Designing a minibinder against a DUF6673 domain-containing protein

The target sequence is: MSKVTINGVELELNLLDADVVEKFEELNQEIIKKIQDPKAYEGLSNADGMRYQCTCVNEYFDGLFGLGTASKVFPPNNDLGVRMEGFAQVSVLSGEAKSFMDNLTDKYGVGRVQNRQQRRFDEKKAGKNKRKNRNNFTAVNNG

The starting binder, 75 residues long, is: MKTLIEQLADEYVKLLPPNPPGLSPEILKFQAFLIWLQMPPFPTKEDYEKFSKIMDENMDEYIELVKERFEEKNQ

Here is the predicted structure of the unmutated complex.
Amino acid sequence: MSKVTINGVELELNLLDADVVEKFEELNQEIIKKIQDPKAYEGLSNADGMRYQCTCVNEYFDGLFGLGTASKVFPPNNDLGVRMEGFAQVSVLSGEAKSFMDNLTDKYGVGRVQNRQQRRFDEKKAGKNKRKNRNNFTAVNNG
Amino acid sequence: MKTLIEQLADEYVKLLPPNPPGLSPEILKFQAFLIWLQMPPFPTKEDYEKFSKIMDENMDEYIELVKERFEEKNQ
């Protein structure tokens, strides 16, 4: 049983239940499709685009945890930062489960996962340093 | 090999129509997060915090890369 607490509200998601996993995957795919659809932003101001993304997150929480969940978790506004943080906490739960399984597989296979994770962190550091000196992964000379 | 910002820009450009809308950094950050969420290895909660910081600190570079990649695609 996976638990997340968002703005003092505890939410539970049973990722050992196949029906719950199916719904979780469907809602993840749905929000990706909605937010990544460029037509959704046609004619919208920046503020309206932000409101659209907030609506998508509200619908995601209500679909996954039940009607009214977004109203309990998020303030009655269109703060996209709060909503993105909340979505991030929930959406990475499948990645955490998959990362555990990948670590078991990697223990008995080639260490490609370790290199990829190391490269991701190194790229983040290089990107930070790169605002003035552009570094790519091969320029890990910074690290 | 490409940096994270370069990888995200390459993937984002694939989503853009021929006449893309102008987007704020906040909208772009969420869209980039969704691209990142789908990239192997799949991210954990700890990875998100580092992603968020990298994007905030490099948003100007990300925007410039998207523009460059889009112009190359549509020449």
């Amino acid at each position: 049983m996976s638990k997340v607490t968002i703005n003092g509200v505890e939410l539970e998601l049973n990722l050992l239940d196949a029906d719950v996993v199916e719904k979780f995957e469907e809602l993840n795919q749905e929000i990706i499709k909605k937010i990544q659809d460029p037509k959704a932003y046609e004619g919208l101001s920046n503020a309206d685009g932000m409101r659209y993304q907030c609506t998508c997150v509200n619908e995601y929480f209500d679909g996954l945890f039940g009607l009214g969940t977004a109203s309990k978790v998020f303030p009655p506004n269109n703060d996209l930062g709060v909503r993105m943080e909340g979505f991030a906490q929930v959406s990475v739960l499948s990645g955490e489960a998959k990362s555990f399984m990948d670590n078991l597989t990697d223990k008995y296979g080639v260490g490609r996962v370790q290199n990829r994770q190391q490269r991701r962190f190194d790229e983040k550091k290089a990107g930070k340093n790169k605002r003035k000196n552009r570094n790519n992964f091969t320029a890990v000379n910074n690290g | 090999m490409k940096t994270l910002i370069e990888q995200l820009a390459d993937e984002y450009v694939k989503l853009l129509p021929p006449n893309p809308p102008g987007l704020s950094p906040e909208i772009l950050k969420f869209q980039a997060f969704l691209i990142w969420l789908q990239m192997p290895p799949f991210p954990t909660k700890e990875d998100y915090e580092k992603f968020s910081k990298i994007m905030d600190e490099n948003m100007d570079e990300y925007i410039e890369l998207v523009k460059e990649r889009f112009e190359e695609k549509n020449q």

The site is largely helical. The binder's second helix lies against hydrophobic target residues, including I32, I35, M84 and F87, and the polar Q36 and Q53. The preceding loop approaches target N46, and the third helix meets target E85 and A88. All structures and binding outcomes here are computed, not measured. Each variant is built on and compared with the incumbent, the best design so far.

Predicted affinity for F to I at position 30: compromised. In the second helix, the phenylalanine ring contacts target I35, Q53, V57, L80, M84 and F87. Isoleucine retains only I35 and M84, suggesting that it is too short to fill this pocket.

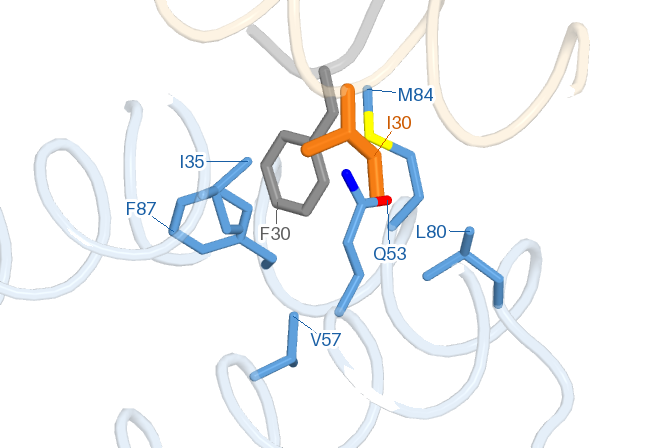
F to I at position 30 beside target I35, V57, M84 and F87, with the old side chain gray, the new one orange and target residues blue. The close-ups each come from a single predicted structure, whose polar contacts are dashed; only those that persist from model to model count as bonds in the text.

The variant with E to Y at position 61 is a weaker predicted binder than the incumbent. Neither residue makes steady target contact from this third-helix position. The pose shifts and binder Y48 loses target M84, but the cause is unclear.

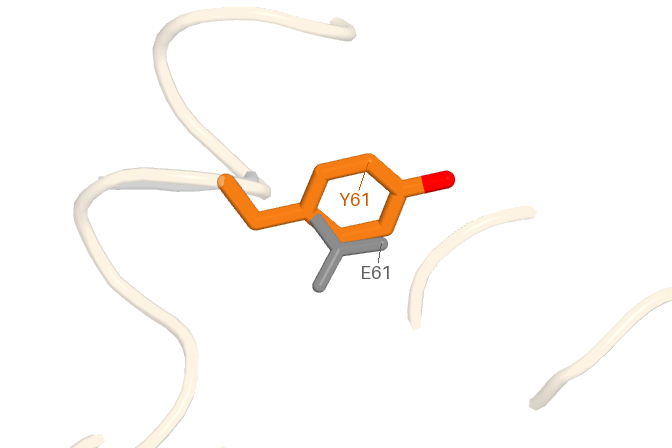
E to Y at position 61, with the old binder overlaid on the new pose and no target residue close enough to draw.

If F to Y at position 30 and I to W at position 54 are introduced, the predicted verdict is severe impairment. Tyrosine touches only target G81 and M84, while third-helix position 54 stays out of contact. The hydroxyl may suit the largely nonpolar pocket poorly, though the tryptophan could also be responsible.

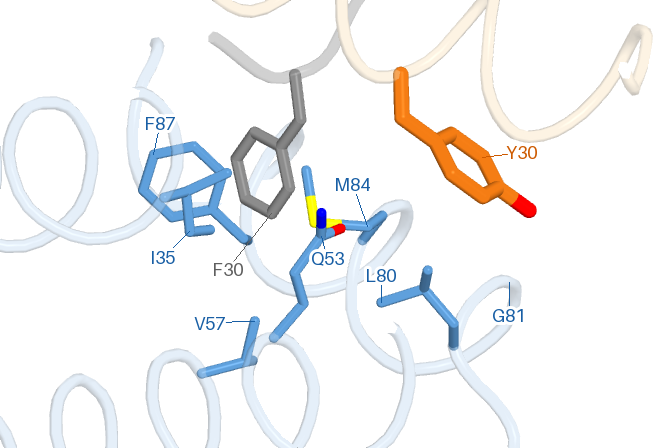
F to Y at position 30, with target I35, G81, M84 and F87.

Q to R at position 31 probably makes no difference to binding. Glutamine in the second helix hydrogen-bonds to the backbone of target I35 and, through its own backbone, to target Q36. Arginine preserves both, adds bonds to Q36 and reaches target Y41. A long hydrogen-bond donor seems sufficient, so glutamine stays.

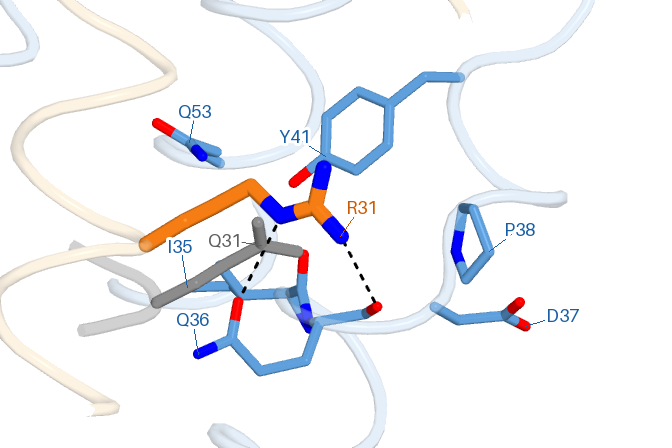
Q to R at position 31, with target I35, Q36 and Y41.

D to F at position 47 on the target: probable impairment. This third-helix position has no steady target contact before or after, so the contacts leave the result unexplained.

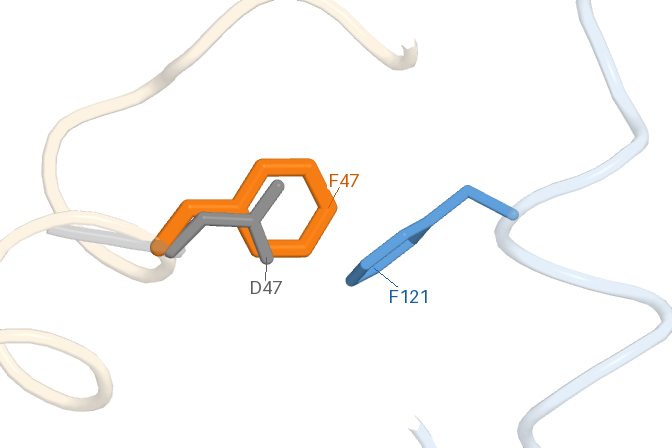
D to F at position 47 near target F121, with the old binder overlaid on the new pose.

Predicted affinity for E to P at position 26: improved. Both residues rest against target M50. Proline often fits the first turn of a helix, so it may steady the start of the second helix while removing a charge beside methionine. This variant becomes the incumbent.

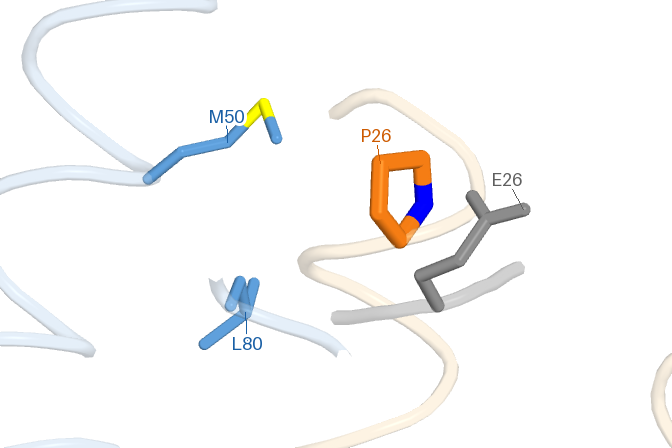
E to P at position 26, with target M50 and L80.

The variant with Q to N at position 31 is expected to bind more weakly than the incumbent. Asparagine only grazes the target, losing the hydrogen bonds to I35 and Q36, and binder I27 loses its backbone bond to target Q53. One methylene shorter, the amide apparently cannot span the gap.

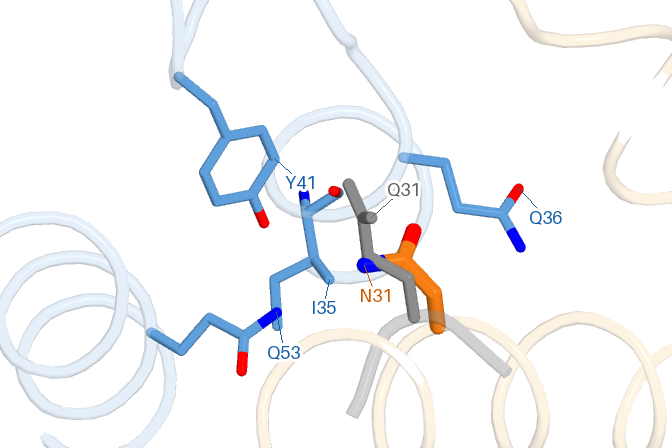
Q to N at position 31, with target I35, Q36, Y41 and Q53.

If T to S at position 3 and G to L at position 22 are introduced, the predicted verdict is no change. Neither loop position holds a target contact before or after, and the pair is not kept.

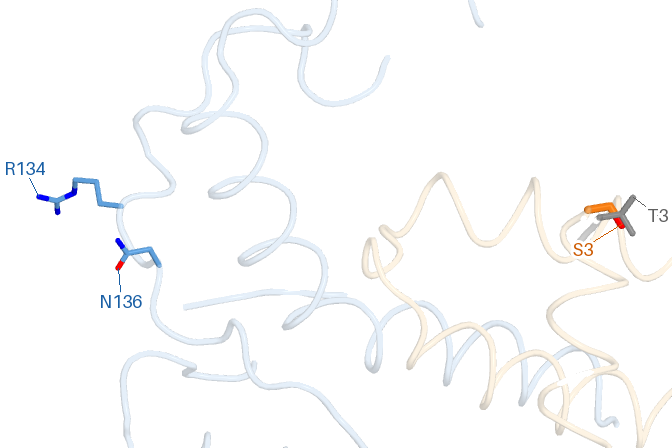
T to S at position 3, with target R134 and N136.

I to Y at position 27 probably impairs binding greatly. Isoleucine, early in the second helix, fits against target Y41, G49, M50 and Q53. Tyrosine retains only Y41 and Q53, without the backbone bond to Q53, and binder Q31 loses target Q36. The ring looks too bulky for this space.

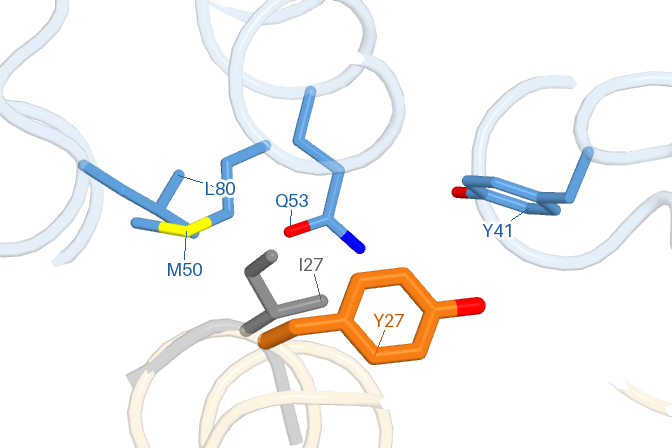
I to Y at position 27 among target Y41, M50 and Q53, with the old binder overlaid on the new pose.

L to R at position 4 with P to I at position 41 on the target: probable severe impairment. The first-helix leucine only brushes target A139, arginine makes no steady contact, and loop position 41 makes none either way. Disturbance of the binder's fold is possible, but the contacts offer no explanation.

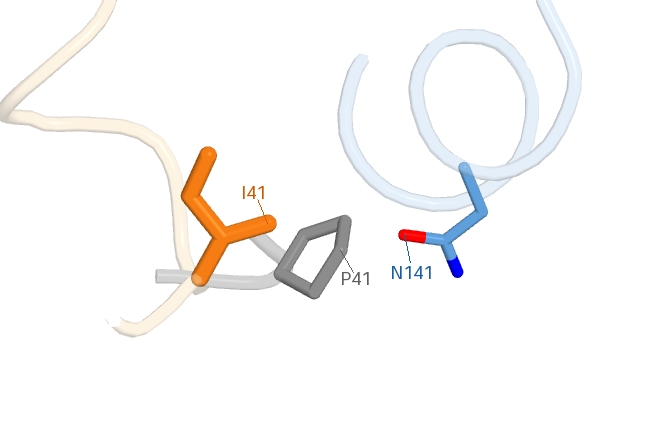
P to I at position 41 near target N141, with the old binder overlaid on the new pose.

Predicted affinity for L to Q at position 4: compromised. The faint contact with target A139 disappears, while binder F42 gains target G95. So little changes at the interface that the leucine may matter chiefly for the binder's own packing.

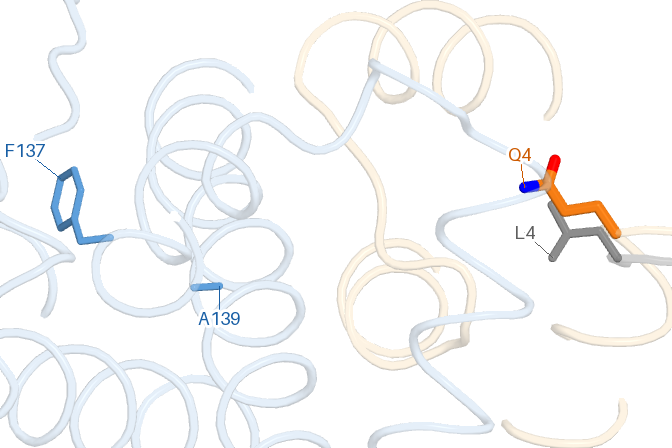
L to Q at position 4, with target F137 and A139.

The variant with L to A at position 4 and F to S at position 42 is a weaker predicted binder than the incumbent. Alanine has no steady target contact. In the loop, phenylalanine lies against target K98, whereas serine only skims S94 and G95. Binder I27 also loses target Y41 and its bond to Q53. Either reduction in hydrophobic bulk could contribute.

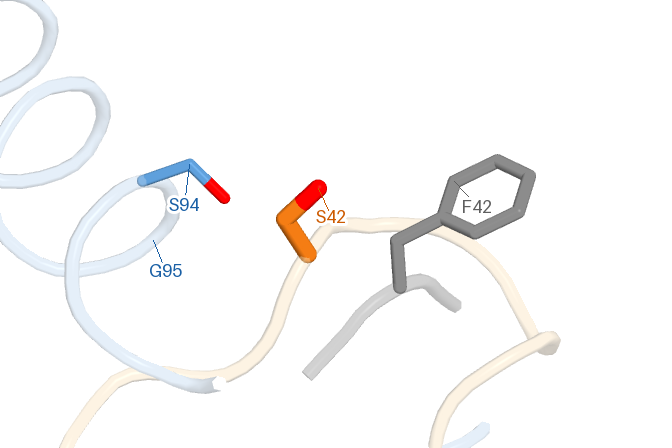
F to S at position 42 near target S94 and G95, with the old binder overlaid on the new pose.

If P to M at position 43 is introduced, the predicted verdict is severe impairment. Proline lightly touches target V92, G95 and E96, while methionine settles against S91 and V92. Closer contact does not explain the loss; the loop into the third helix may need proline's rigidity.

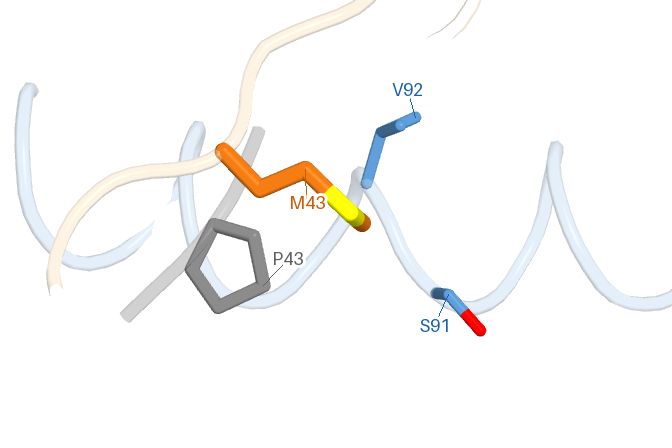
P to M at position 43, with target S91 and V92.

Q to F at position 31 with F to N at position 42 probably impairs binding. Asparagine keeps the contact with target K98. The new phenylalanine meets target Q36 and Y41, but glutamine's hydrogen bonds vanish, as does the bond from binder I27 to target Q53. This fits a need for a long donor at position 31, although neither replacement is isolated.

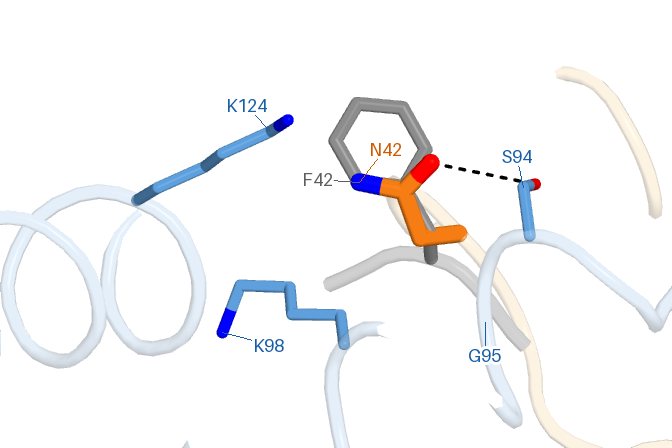
F to N at position 42, with target S94, G95, K98 and K124.

W to F at position 36 on the target: probable improvement. Tryptophan in the second helix has no steady target contact, whereas phenylalanine reaches target F121. Binder Y48 gains a hydrogen bond to target E85, and binder F42 leaves target K98. The smaller ring may permit better seating, since that hydrogen bond also appears in less favorable variants. The replacement is carried forward.

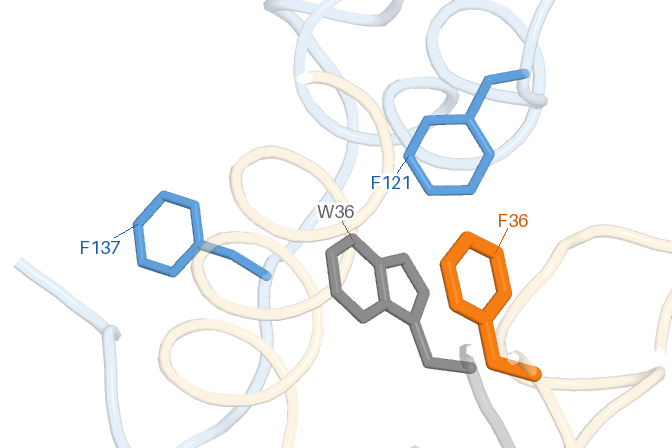
W to F at position 36, with target F121 and F137.

Predicted affinity for G to L at position 22 with S to N at position 24: improved. Where glycine makes no contact, leucine covers target Y41, taking over from binder P21. Asparagine trades serine's hydrogen bond to target N46 for packing against N46 and M50, and binder I27 also reaches N46. The loop appears to fit more closely. Credit cannot be divided, particularly as the same leucine made no contact in an earlier, neutral pair. Both replacements are kept.

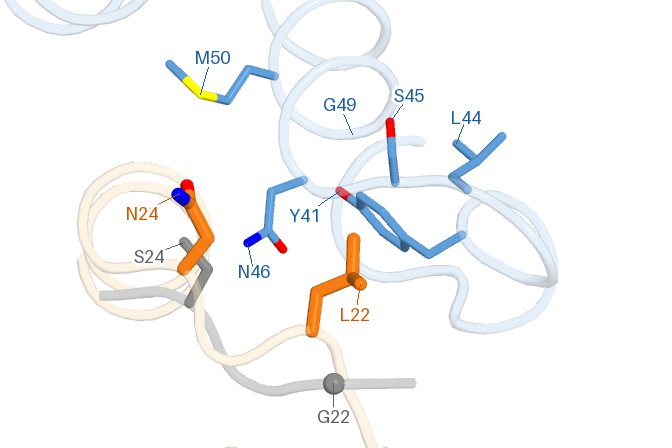
G to L at position 22 and S to N at position 24, with target Y41, N46 and M50.

The best design overall combines L22, N24, P26 and F36. It is predicted to bind far better than the start, with a confidently modelled interface, although binder F36 no longer shows steady contact with target F121. Its sequence is: MKTLIEQLADEYVKLLPPNPPLLNPPILKFQAFLIFLQMPPFPTKEDYEKFSKIMDENMDEYIELVKERFEEKNQ

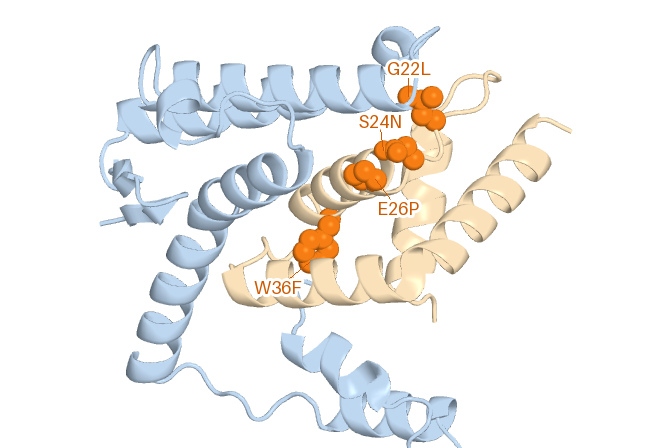
The final complex, with the target pale blue, the binder pale orange and side chains that differ from the start as orange spheres.

The predictions favor an interface carried by the binder's second helix: phenylalanine at 30 in the pocket around target I35, V57, M84 and F87, compact isoleucine at 27 against target G49, M50 and Q53, and a long donor, glutamine or arginine, at 31 for target I35 and Q36. Binder F33, L34 and L37, never varied, add hydrophobic contact around target F87. Around this core, the models prefer proline at 26, phenylalanine over tryptophan at 36, and leucine at 22 paired with asparagine at 24. They argue against shrinking position 30, enlarging 27, shortening 31, replacing binder L4 or P43, and placing aromatic side chains at 47 or 61, where they find no steady partner on the target.